Mutating a nanobody against a DUF4920 domain-containing protein

The target, a DUF4920 domain-containing protein: MRITLLLPLCLFLVTGCHHAPRNVLGKPPRGPQYSILSIKAGTTPPQVCLRGVMIEKCPVAGCWFRLRDSTGVIKVDTKAAGFVVVNVPVQQTLTVAGKVALDGDDVVIQASGIRY

The starting nanobody, numbered sequentially along the chain: QVQLVETGGGLVQPGGSLRLSCTASGFTVSTRNMTWYRQAPGKQRELVAVIESRGGSTNYTDSVRGRFTISRDNTKNMVYLQMNSLKPEDTAVYYCNVPFNKSWGQGTQVTVSS

Predicted starting complex, target first:
């Protein structure tokens, strides 16, 4: 009876709604976390993860935001990764993965992905 | 070309104070994040403090927070590190730099011992 076999699969799908990564944008962050202080000082690898609170975001397109940890604030640019944070609320704690880069004189993160 | 000269180090007793100075040339200190580092004998160079180009926000590693103050004088193109309540574990060569610059000054020796 195919309906009986589908009921276990539906239970897996309901249990698999352990919320597949709807709180991930771009590539899921992986790797060691670094402080904003160490990133801004240029003492980290070029690819980093970091964790903090979104304190500000672009109000129009959501293609950038500012992230705060206990050591500082850094701008995160999401354009190259092809996602926006329009639906991520300010004050959300999140993990960011990306490349450390310079935007003029500022040290920024070019994000590859976030988890919140 | 970026050049950085650190001065103001010396020998002090625990609980004493020193003010380090960083003279920058080849760039304007107001346009860059400025950072103090230190290296104790046999250890890796570590972060001490950052002053940001925009807004002048400052941050510190936990071991110095509340005791050290980074500041800058844009008219003199200088950065300072005021070090108070010095401890023997603050003994190190102190360096200033900008992020991603791989050229280092000679540093200035700070020795805290009784």

Every structure and outcome here was a computed prediction, not a laboratory measurement.

1. We began with T35H+R54G, in the binder's CDR1 and CDR2. The starting nanobody had no reliable placement on the target, so neither old residue had contacts to assign. The pair was predicted to be affinity-reducing. The variant could not be placed either, leaving no structural explanation, and the starting design remained the parent sequence.

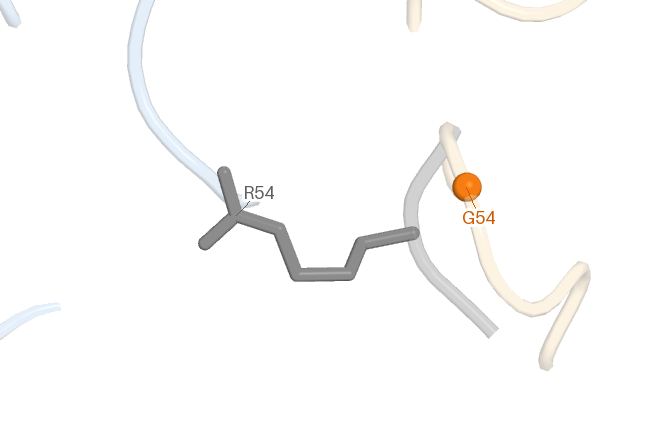
R54G, with the old binder laid onto the new pose and no target residue near enough to draw; close-ups show old side chains in gray, new ones in orange and target residues in blue. Each close-up shows one of several predicted models, with close polar atoms joined by dashes; the discussion ignores those that don't recur across predictions.

2. R54W exchanged the same CDR2 arginine, still without known partners, for a large aromatic side chain. It weakened predicted binding and was dropped. The binding mode remained uncertain, so contacts could not tell us why.

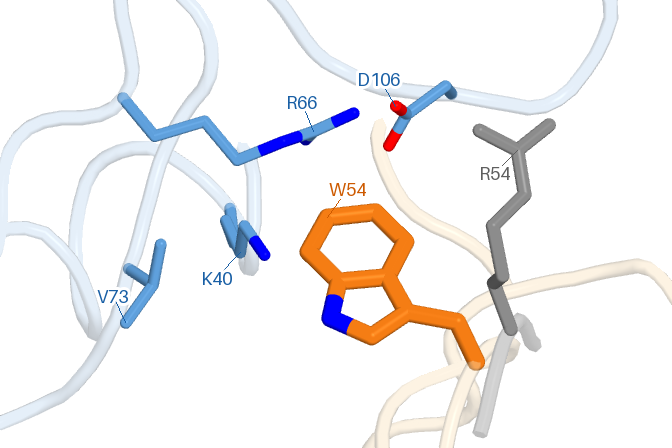
R54W, shown with target K40, R66, V73 and D106.

3. F100G removed an aromatic ring from CDR3, where contacts were likewise undefined. The variant was predicted to bind more strongly than the parent sequence and replaced it. A pose now emerged, although G100 made no stable contact with the target. The benefit may have been indirect, through less bulk or a more flexible loop.

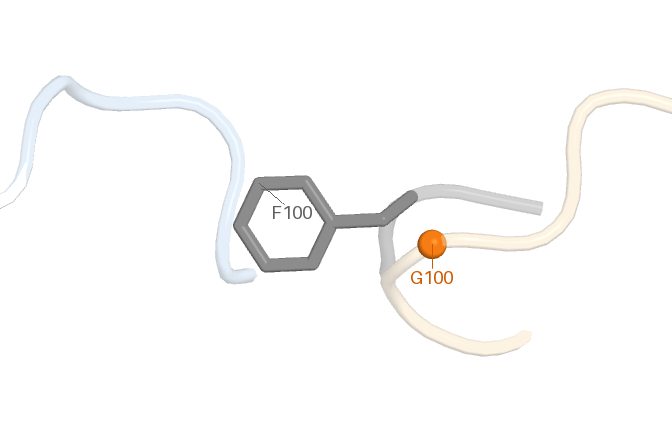
F100G, with the old binder laid onto the new pose and no target residue close enough to show.

4. S53R replaced a CDR2 serine that hydrogen-bonded to the backbone of target D105. The prediction was strongly affinity-enhancing, and the mutation was kept. R53 lay against target D105, formed a salt bridge with it and hydrogen-bonded to the backbone of target G104. A long, positively charged side chain probably suited this acidic spot.

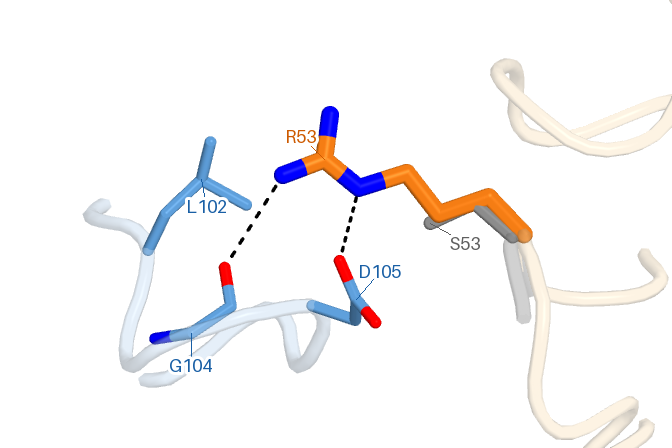
S53R, shown with target L102, G104 and D105.

5. E52D+N59Q changed two CDR2 residues. Binder E52 had packed against target K40 in a salt bridge, hydrogen-bonded to the V107 backbone and sat near the like-charged D106. Binder N59 had touched target L37 and K40, with hydrogen bonds to K40 and the T71 backbone. The pair greatly weakened predicted binding and was discarded. No dependable pose remained. Both mutations preserved chemistry while changing length, so reach may have mattered, but neither could be blamed alone.

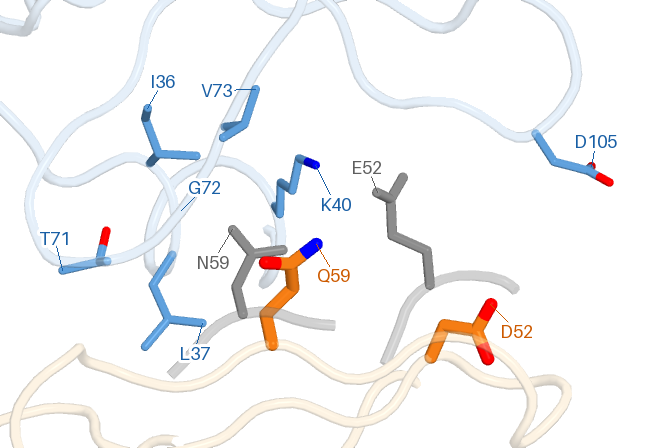
E52D+N59Q, shown with target I36, L37, K40, T71, G72, V73 and D105.

6. E52A+N59H replaced the same two residues, both in contact with target K40. This variant was expected to bind more strongly and became the parent sequence. A52 had no lasting contact, H59 rested against target K40, and the pose shifted. Binder N33 moved its hydrogen bond from the backbone of target K40 to that of A41 and packed there, while binder T35 and L47 left A41. Binder T61 met target T71. Relief of repulsion near target D106 may have helped, as may the histidine's packing, but this round could not separate them.

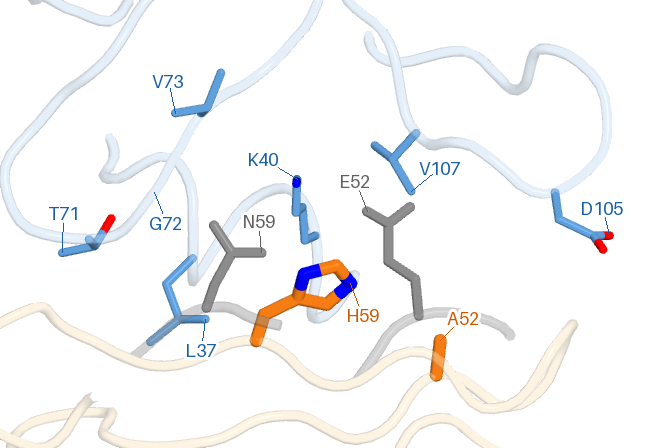
E52A+N59H, shown with target L37, K40, T71, G72, V73, D105 and V107.

7. N33M altered the CDR1 asparagine that touched target A41 and hydrogen-bonded to its backbone. It was computed to be strongly affinity-reducing and was not kept. The nanobody no longer had a trustworthy placement. Methionine's longer, nonpolar side chain could not reproduce that hydrogen bond, a likely reason for the loss.

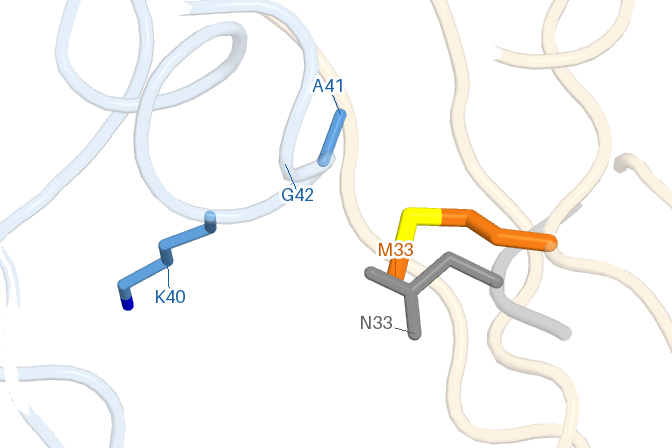
N33M, shown with target K40, A41 and G42.

8. H59N restored the original asparagine in place of the histidine lying against target K40. It weakened modelled binding, so histidine stayed. N59 did form a hydrogen bond to K40, which suggested that, with binder A52 present, the ring's packing was worth more than this polar contact.

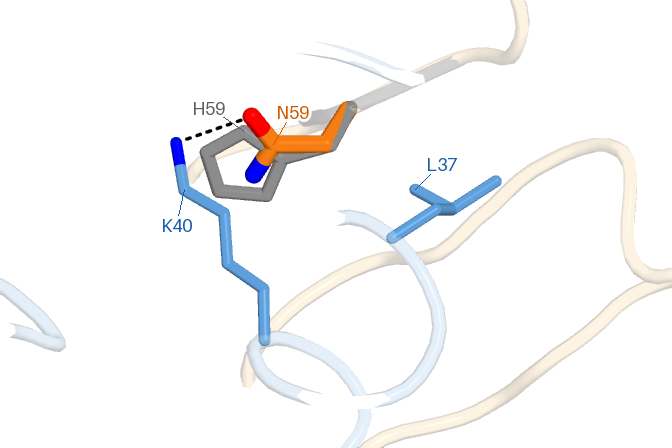
H59N, shown with target L37 and K40.

9. V50T+R54Y changed a CDR2 valine nestled against target L37 and A41, along with an arginine that only grazed target D105. The variant was predicted to bind far less strongly than the parent sequence and was set aside. Its pose was unresolved. Threonine may have brought an unwelcome hydroxyl to a nonpolar patch, although the tyrosine could also have contributed.

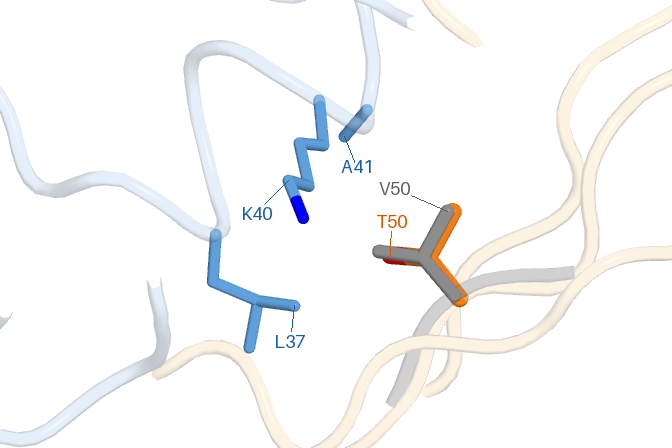
V50T, with the variant laid onto the earlier design's pose beside target L37, K40 and A41.

10. H59W put a larger ring where histidine met target K40. The prediction was strongly affinity-reducing, and the parent sequence stood. No convincing complex was found. Aromatic character alone seemed insufficient here, and tryptophan was perhaps too large for the space.

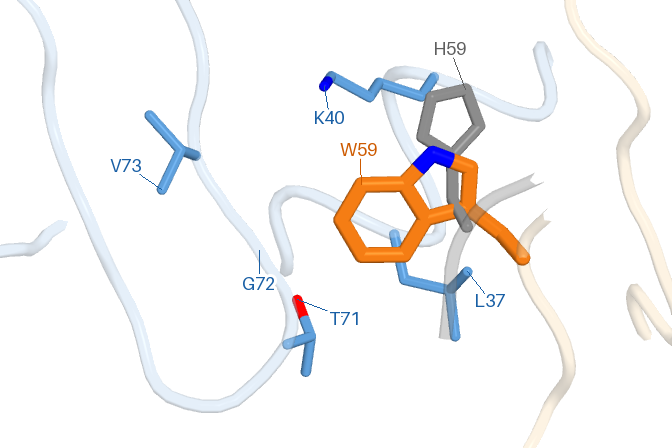
H59W, shown with target L37, K40, T71, G72 and V73.

11. R54G, now on its own, removed the side chain that brushed target D105. It left predicted binding about unchanged and was not adopted. G54 made no persistent contact, and a salt bridge between binder D62 and target R68 disappeared. Neither that bridge nor the binder's R54 side chain appeared essential in this background.

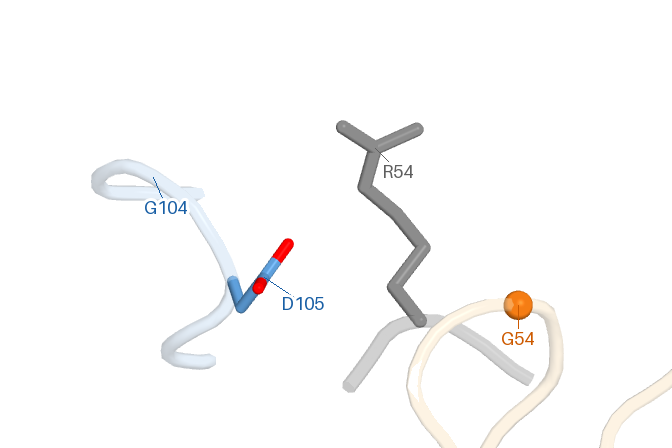
R54G, shown with target G104 and D105.

12. N33D placed an acid of similar shape where asparagine bonded to the backbone of target A41. The variant was expected to bind far less strongly than the parent sequence and was dropped. It could not be positioned reliably. Aspartate carries a negative charge and lacks the amide's hydrogen bond donor, so it probably made a poor partner for a backbone carbonyl.

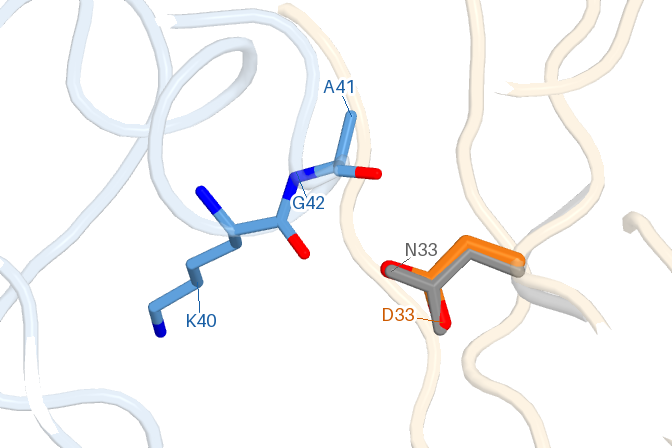
N33D, with the variant laid onto the earlier design's pose beside target K40, A41 and G42.

13. P99N replaced the CDR3 proline that sat against target G42 and T43. It was predicted to be affinity-reducing, and proline was retained. N99 only skimmed target A41, G42 and T43. Proline's compact ring likely fitted this loop more closely and may also have held CDR3 in shape.

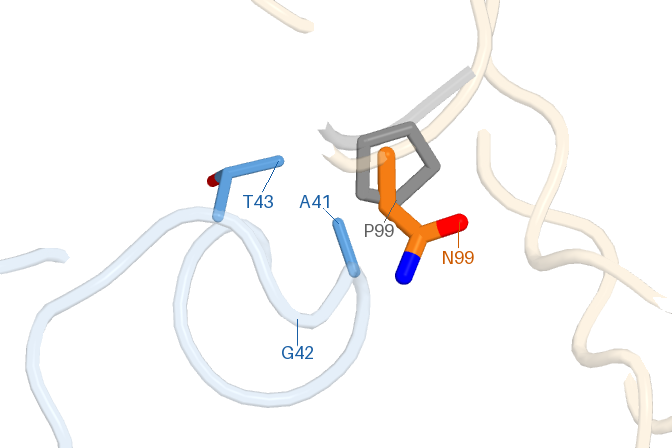
P99N, shown with target A41, G42 and T43.

14. S30D+H59N changed a CDR1 serine with no regular target partner and the histidine touching target K40. Together they greatly weakened computed binding, and neither was kept. D30 also lacked a stable contact, while N59 touched target L37 and hydrogen-bonded to the T71 backbone. Binder N33 left target A41 for the K40 backbone, binder V50 gained contact with K40, and binder T61 lost target T71. The loss exceeded that of H59N alone, suggesting that S30D added an indirect cost.

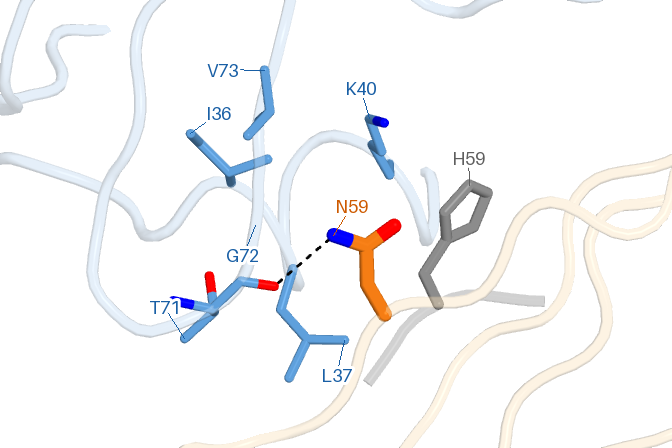
H59N, shown with target I36, L37, K40, T71, G72 and V73.

15. N33S shortened the side chain that packed and hydrogen-bonded at target A41. The variant was predicted to bind far less strongly than the parent sequence, so asparagine stayed. S33 made only glancing contact with A41. Serine can donate a hydrogen bond, but it was probably too short to make this one.

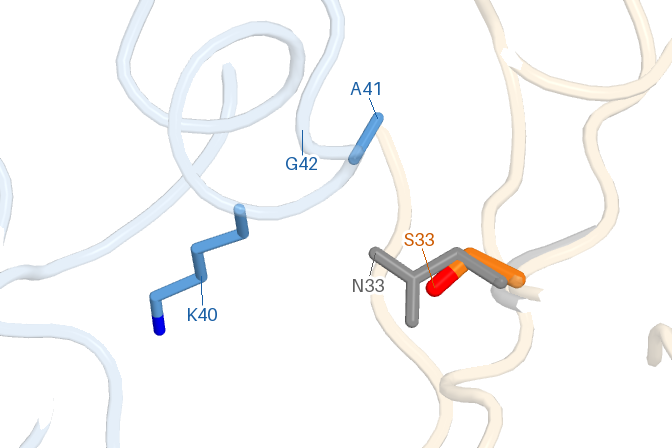
N33S, shown with target K40, A41 and G42.

16. P99Y put tyrosine where proline rested on target G42 and T43. It was computed to be strongly affinity-reducing and was discarded. The binding mode became uncertain. As with asparagine, losing proline's fit and rigidity may have hurt, with the extra bulk perhaps adding to the penalty.

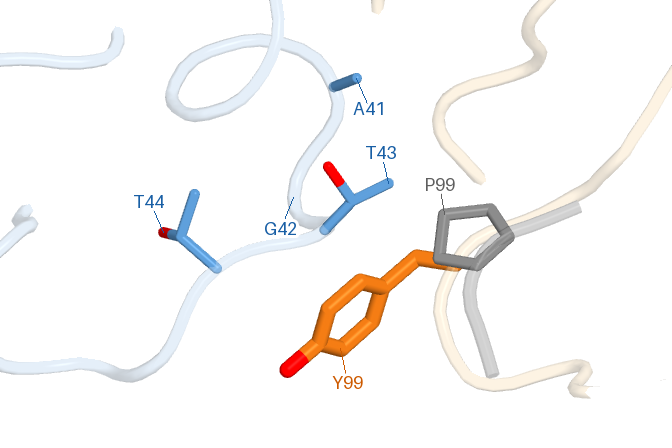
P99Y, shown with target A41, G42, T43 and T44.

The best design overall was therefore the one from round 6, carrying E52A+S53R+N59H+F100G. It was predicted to bind far more strongly than the starting nanobody, with a confidently modelled interface.

Its sequence: QVQLVETGGGLVQPGGSLRLSCTASGFTVSTRNMTWYRQAPGKQRELVAVIARRGGSTHYTDSVRGRFTISRDNTKNMVYLQMNSLKPEDTAVYYCNVPGNKSWGQGTQVTVSS

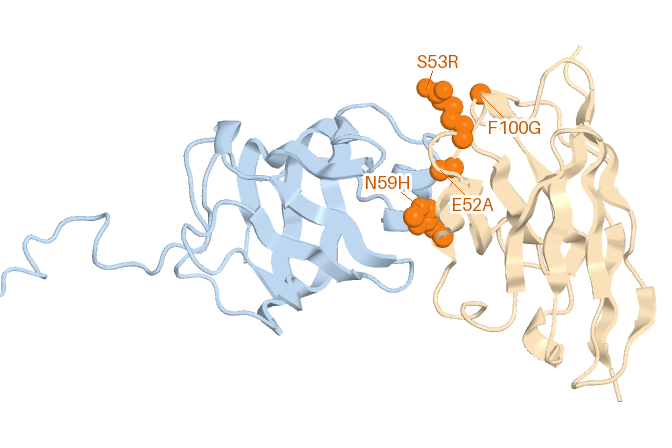
The whole final complex, with the target in pale blue, the binder in pale orange and the side chains that differ from the start as orange spheres.

So what did this target want from a binder? The predictions favored a close fit around target L37 to T43, a helical stretch and the loop after it. Binder position 33 called for asparagine, apparently for its reach and its ability to donate a hydrogen bond to the target's A41 backbone. Position 59 did best with histidine against target K40, and position 99 with proline against target G42 and T43.

Nonpolar binder residues covered the rest of that patch, L47 on target L37 and S38, and V50 on target L37 and A41. In the framework, binder T61 touched target T71, while binder D62 formed a backbone hydrogen bond with target S70 and a seemingly dispensable salt bridge with target R68, which also lay near the like-charged binder R65. None of these framework positions was mutated, so their preferences remained untested.

The predictions also favored glycine at binder position 100, arginine at 53 and, alongside H59, alanine at 52. None was among the final model's main contacts, including R53, despite its earlier salt bridge to target D105. They argued against longer, shorter or acidic replacements for N33, against tryptophan at 59 and against giving up P99. More tentatively, because these came only in pairs, they disfavored a polar residue at 50 and an acid at 30.